Client: What surface does the binder cover on this DUF7793 domain-containing protein from Saprospira grandis?

The target: MNLKELGQVGPTIYYLRKDGVIHTVTTDPQAIQLDLMIANFEFIKQLAIERKQALRMLTDFSGSQKMGKAERDFLKSEQMKTYAPYILGTALVTPNFLSRMIGNFVMSVSTNNHNVKLFGQEEQAVHWLLQLPSRIV

The starting two-helix minibinder: MSEEERARLIKKLIIAKLQLSFLRGMLRILKEQGGEGSEENIQIVEQAIIVVEDIIEDLEKAL

The two are predicted to dock like this:
């Protein structure tokens, strides 16, 4: 399946799927860094503005690992709230069953500023994303 | 803060404390049993404990 490359922020490449879902692939996954996290949210905001629509994000979670306190605090921050309107939801795809169970379990009590769910299969993730109501930006 | 929002946060706090107890029990079992893949699962549970502890702290500060 041919995907249109929309751009790259550090090691993360953004692809447009035929169904309109934005698929991200990280080519050299490392510990998540705050400055790259913010740069990625800035790119997402600009892409949503260009497309006049909040984005459905599909992210490969395998290989992306630890978040420090600064990164966790950012996700709860007022600054993150400025990006949240541009994201309908983020589906994280991981083969690890325990990671999915615990991740979704923890998300139920999370104070994070945007809609995140974990899935074992890309097809399930895409189905969930496509069910989310559209939002014009 | 409204009474409705306070009740919602209290519910989340109760659930988060139950999650923490469950995760700590799971961690103990994983460390005792070992086996292939247990190191990855231990790291997953340890990271989750850190995140849930952060959530509990935030909820307690809000209340």
């Amino acid at each position: 399946m041919n995907l249109k490359e929309l751009g790259q922020v550090g090691p993360t490449i953004y692809y447009l799927r035929k169904d309109g879902v934005i698929h991200t692939v990280t080519t050299d996954p490392q510990a998540i860094q705050l400055d790259l996290m913010i740069a990625n949210f800035e790119f997402i905001k600009q892409l949503a503005i260009e497309r006049k629509q909040a984005l459905r994000m599909l992210t490969d979670f395998s290989g992306s690992q630890k978040m420090g306190k600064a990164e966790r605090d950012f996700l709860k921050s007022e600054q993150m709230k400025t990006y949240a309107p541009y994201i309908l939801g983020t589906a994280l795809v991981t083969p690890n069953f325990l990671s999915r169970m615990i991740g979704n379990f923890v998300m139920s009590v999370s104070t994070n500023n945007h809609n995140v769910k974990l899935f074992g299969q890309e097809e399930q993730a895409v189905h969930w994303l496509l069910q989310l109501p559209s939002r014009i930006v | 803060m409204s009474e409705e929002e306070r009740a919602r946060l209290i519910k989340k706090l109760i659930i988060a404390k139950l999650q923490l107890s469950f995760l700590r029990g799971m961690l103990r079992i994983l460390k005792e049993q070992g086996g292939e893949g247990s190191e990855e699962n231990i790291q997953i549970v340890e990271q989750a404990i850190i995140v849930v502890e952060d959530i509990i702290e935030d909820l307690e500060k809000a209340l």

Consultant: A hydrophobic helical stretch from Leu98 to Val109, with nearby loops and the positively charged Arg72 and Lys76. Residues I mention below 60 are the binder's, and higher ones the target's. All structures and binding changes come from a model's predictions, not measurements.

Client: Assume glutamine 19 to arginine, valine 51 to alanine and valine 52 to tyrosine are introduced. Is binding predicted to drop?

Consultant: Yes, it is. Gln19 originally hydrogen-bonds to Ser108 and the Phe105 backbone, while Val52 meets Val106. Larger side chains may crowd that helix, but the new pose is uncertain.

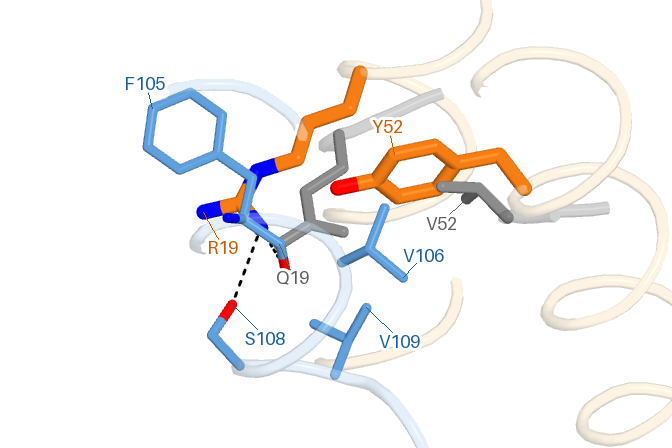
Glutamine 19 to arginine and valine 52 to tyrosine near target Phe105 and Val106, with old side chains gray, new ones orange and target residues blue. Dashes in these pictures mark polar contacts in a single prediction; a bond that most other predictions lack is treated as absent in the text.

Client: Would phenylalanine 22 to leucine with valine 45 to leucine raise or lower expected binding?

Consultant: Neither, most likely. The longer Leu45 reaches Leu98 and Ile102 better, but Met26 loses Leu98, perhaps cancelling the gain.

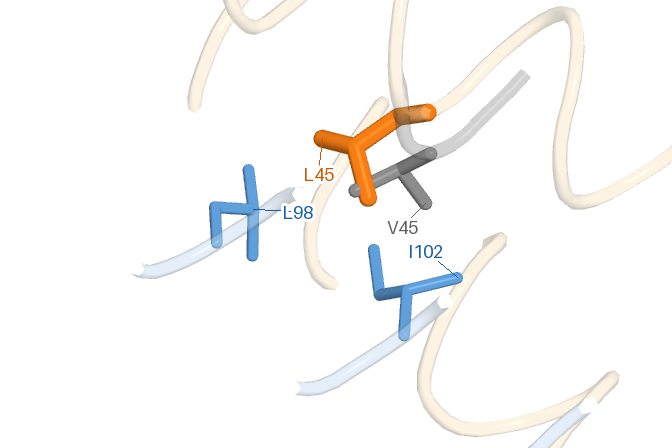
Valine 45 to leucine beside target Leu98 and Ile102.

Client: Would glycine 25 to glutamate, glycine 35 to proline and valine 51 to phenylalanine improve our hit?

Consultant: No, the prediction is a lateral change. Positions 25 and 35 stay off the interface. Phe51's ring rests against Met67 and Arg72, without evident benefit.

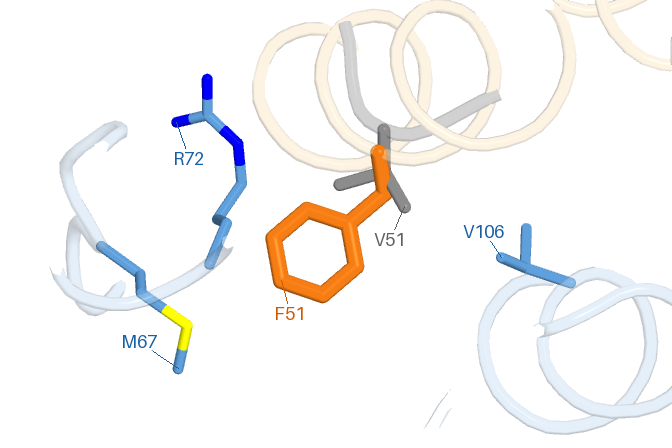
Valine 51 to phenylalanine with target Met67, Arg72 and Val106.

Client: Weaker or stronger with isoleucine 15 to lysine, isoleucine 50 to alanine and valine 51 to phenylalanine?

Consultant: Neither, as modelled. Lys15 keeps Val109 and hydrogen-bonds to Ser108, Ala50 meets Arg72, and Phe51 also reaches Leu75. The contacts don't explain the lack of gain.

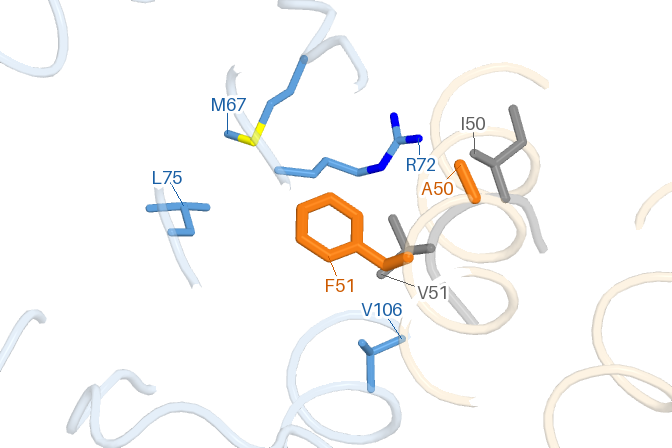
Valine 51 to phenylalanine and isoleucine 50 to alanine near target Met67, Arg72 and Leu75.

Client: Does lysine 12 to glutamine with alanine 16 to aspartate leave predicted binding unchanged?

Consultant: No, predicted binding goes down, with no dependable pose. Both original residues lie against Val109, a hydrophobic neighbor that probably suits a charged aspartate poorly.

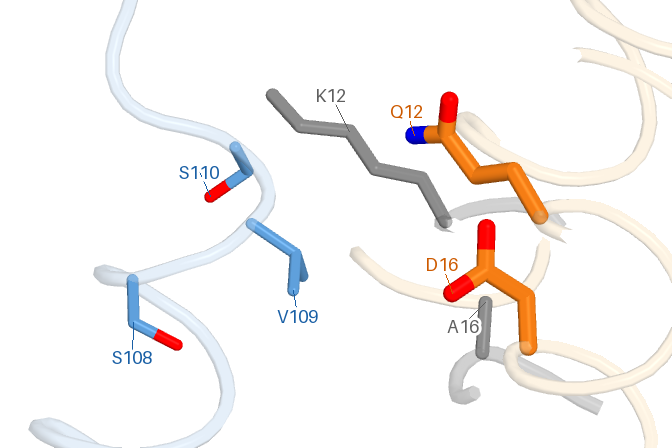
Lysine 12 to glutamine and alanine 16 to aspartate near target Ser108, Val109 and Ser110.

Client: Does lysine 12 to alanine with aspartate 54 to methionine improve recognition?

Consultant: No, predicted recognition worsens, and the pose is unclear. Methionine cannot replace Asp54's salt bridge to Arg72, and alanine cannot make Lys12's hydrogen bond to the Ser110 backbone.

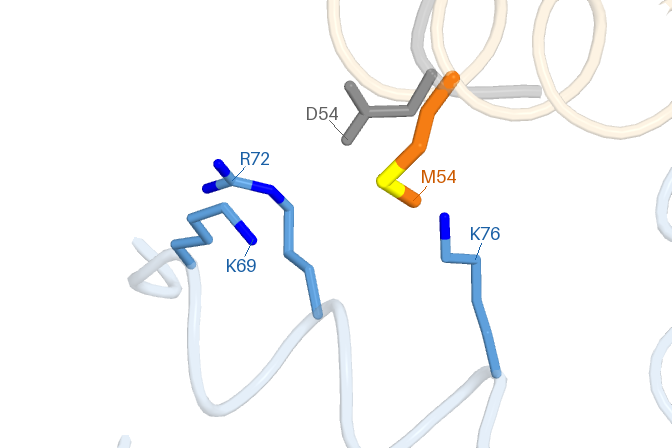
Aspartate 54 to methionine near target Lys69, Arg72 and Lys76.

Client: Suppose we take lysine 12 to valine and leucine 23 to isoleucine. Is binding predicted to drop?

Consultant: No, it is predicted to stay level. Val12 keeps Val109 without the hydrogen bond, suggesting that bond is dispensable here. Ile23 only grazes Ile102, which leucine contacts more fully.

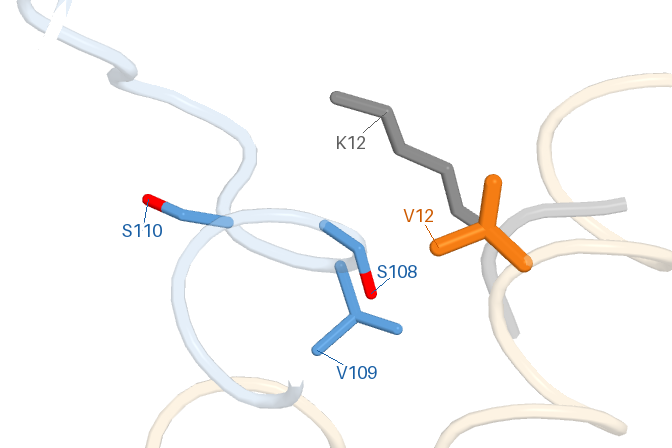
Lysine 12 to valine beside target Val109 and Ser110.

Client: Relative to the running best, would glutamine 19 to histidine, phenylalanine 22 to methionine and valine 45 to glutamine raise or lower predicted binding?

Consultant: Lower it, most likely, with no reliable pose. Histidine may miss Gln19's hydrogen bonds, and Gln45 brings polarity near Leu98 and Ile102.

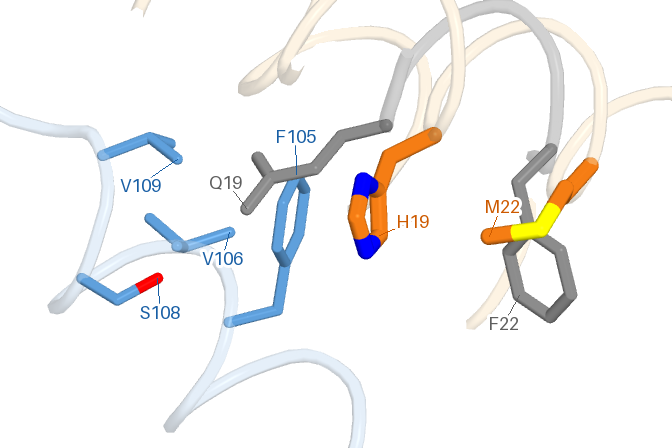
Glutamine 19 to histidine and phenylalanine 22 to methionine near target Phe105 and Ser108.

Client: Would switching to glutamine 19 to arginine, valine 52 to glutamate and aspartate 58 to arginine improve our hit?

Consultant: No, a large predicted setback. The pose is uncertain, but Arg58 could repel Lys76, Asp58's salt-bridge partner, while Glu52 puts charge beside Val106. The starting design remains the running best.

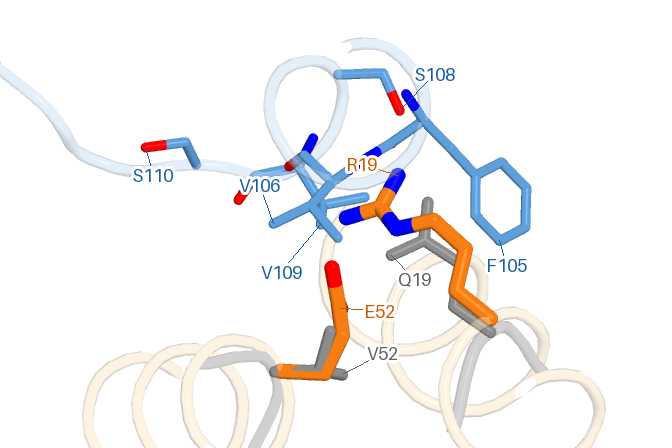
Glutamine 19 to arginine and valine 52 to glutamate, laid onto the earlier pose, near target Phe105, Val106 and Val109.

Client: Weaker or stronger with methionine 26 to isoleucine and glutamate 40 to leucine?

Consultant: Neither, by prediction. Position 26 slips off Leu98, and position 40 trades its Asn96 hydrogen bond for contact with Ser64. Neither original contact seems essential.

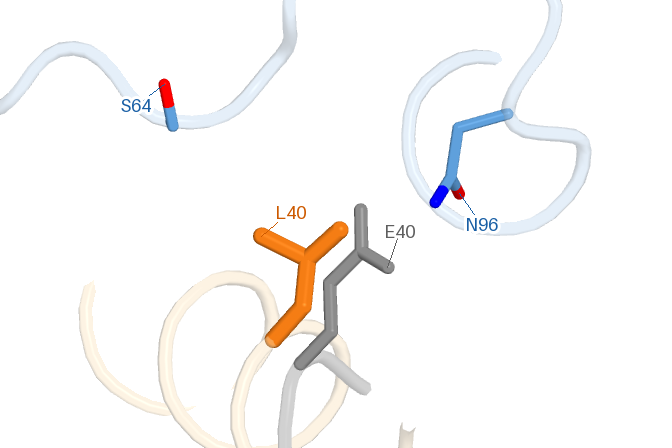
Glutamate 40 to leucine with target Ser64 and Asn96.

Client: Do glutamine 43 to isoleucine, alanine 48 to glycine and valine 52 to glutamine leave modelled binding unchanged?

Consultant: No, predicted binding rises greatly, making this the running best. Position 43 newly reaches Ser64, Gly48 still skims Ile102, and Gln52 only brushes Val106 and its neighbors. Meanwhile Phe22 settles against Met101 and Phe105, and Leu23 against Phe105. The helices may seat better, though no single mutation can take credit.

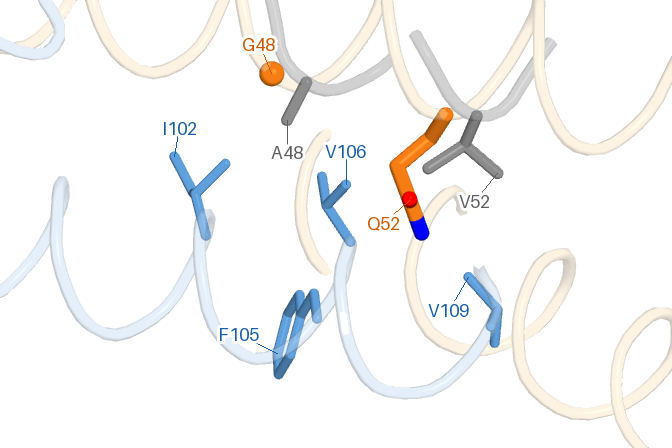
Valine 52 to glutamine and alanine 48 to glycine near target Ile102, Phe105 and Val106.

Client: On that design, does asparagine 41 to tyrosine with glutamine 47 to aspartate improve recognition?

Consultant: No, modelled recognition worsens sharply, leaving no trustworthy pose. Asn41 hydrogen-bonds to Asn96 and touches Leu98, where a ring may not fit. Aspartate may be too short to copy Gln47's contact with Lys66.

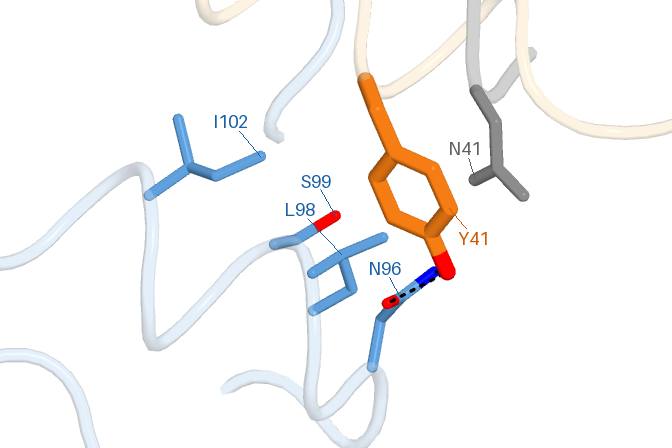
Asparagine 41 to tyrosine near target Asn96 and Leu98.

Client: Assume lysine 12 to valine and glutamine 19 to arginine. Is binding predicted to drop?

Consultant: Yes, steeply. Arg19 keeps the Ser108 hydrogen bond, but Ile15 and Ala16 lose Val109, and Phe22 loses Phe105. Since Val12 is tolerated in an earlier design, I suspect the long arginine displaces the first helix.

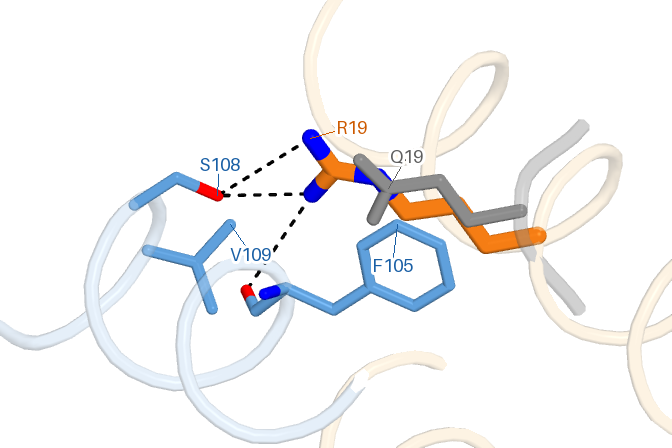
Glutamine 19 to arginine beside target Phe105, Ser108 and Val109.

Client: Would leucine 30 to phenylalanine, isoleucine 55 to glycine and leucine 59 to isoleucine raise or lower expected binding?

Consultant: Lower it, most likely. Phe30 gains Leu98 and position 59 stays marginal, but glycine gives up Ile55's hydrophobic cover of Val106 and Val109, and may loosen the helix.

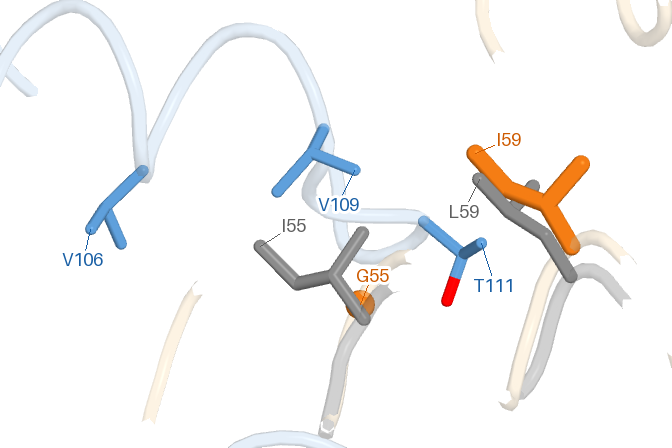
Isoleucine 55 to glycine and leucine 59 to isoleucine near target Val106, Val109 and Thr111.

Client: Would swapping the running best for glutamine 19 to alanine with glycine 48 to methionine improve our hit?

Consultant: No, a major predicted setback, with an unresolved pose. Alanine cannot hydrogen-bond to Ser108, and methionine may crowd Ile102.

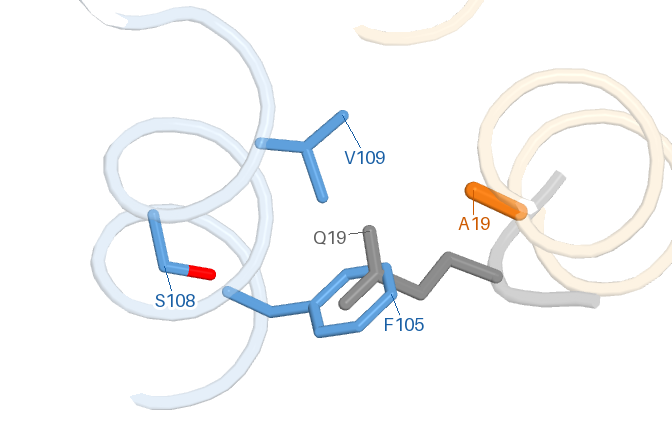
Glutamine 19 to alanine near target Phe105 and Ser108.

Client: Weaker or stronger with isoleucine 44 to alanine, isoleucine 50 to valine and aspartate 58 to leucine?

Consultant: Much weaker, as computed. Ile44 spans Gly63, Ser64, Leu98 and Ser99, a space alanine hardly fills. Leu58 forfeits the Lys76 salt bridge. Val50's contact with Arg72 apparently cannot compensate.

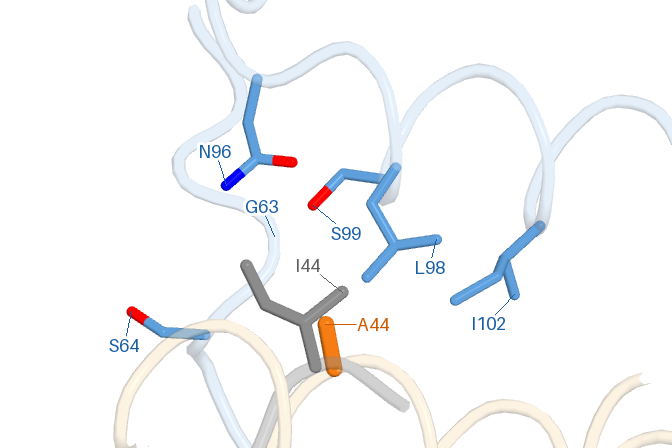
Isoleucine 44 to alanine among target Gly63, Ser64, Leu98 and Ser99.

Client: Does leucine 23 to methionine with glycine 25 to glutamate leave computed binding unchanged?

Consultant: No, predicted binding goes up, and both carry forward. Met23 keeps Ile102 and Phe105, while Ile44 gains Ile102, Val45 gains Leu98 and Ile50 gains Arg72. Flexible methionine may ease the fit, or Glu25, off the interface, may steady its helix.

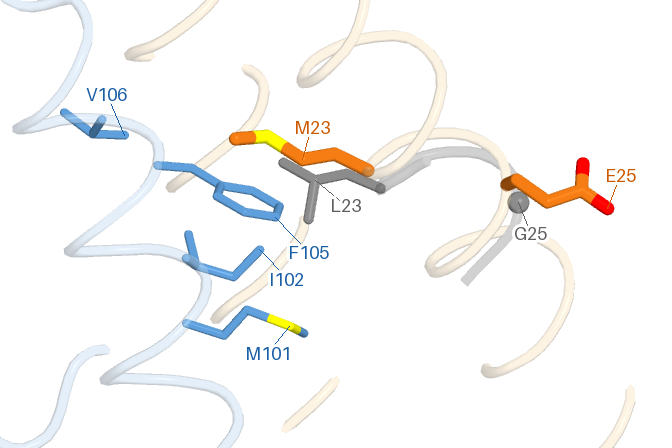
Leucine 23 to methionine and glycine 25 to glutamate, with target Ile102 and Phe105.

Client: Which design is best overall?

Consultant: That one, predicted to bind far better than the start, with a confident interface. It carries Met23, Glu25, Ile43, Gly48 and Gln52.

Its sequence: MSEEERARLIKKLIIAKLQLSFMREMLRILKEQGGEGSEENIIIVEQGIIVQEDIIEDLEKAL

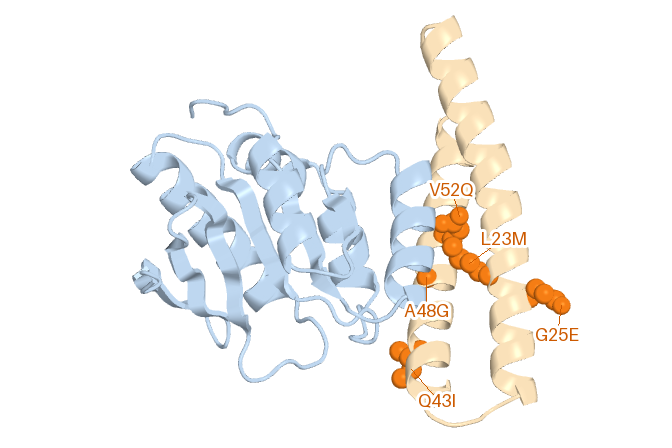
The final complex, target pale blue and binder pale orange, with side chains that differ from the start as orange spheres.

Client: What does this target want from a binder?

Consultant: The predictions favor hydrophobic cover along the target's Leu98 to Val109, from binder Phe22, Met23, Ile44, Val45 and Ile55, with Ile43 against the Ser64 loop. They favor Gln19 for Ser108, Asn41 for Asn96, and aspartates at 54 and 58 for Arg72 and Lys76. Position 48 seems best kept small, and 52 accepts a neutral glutamine.

They argue against replacing Gln19, adding negative charge at 16 or 52, putting bulk at 41 or 48, shrinking 44 or 55, and removing either salt bridge. Because the mutations come in groups, each preference remains an inference.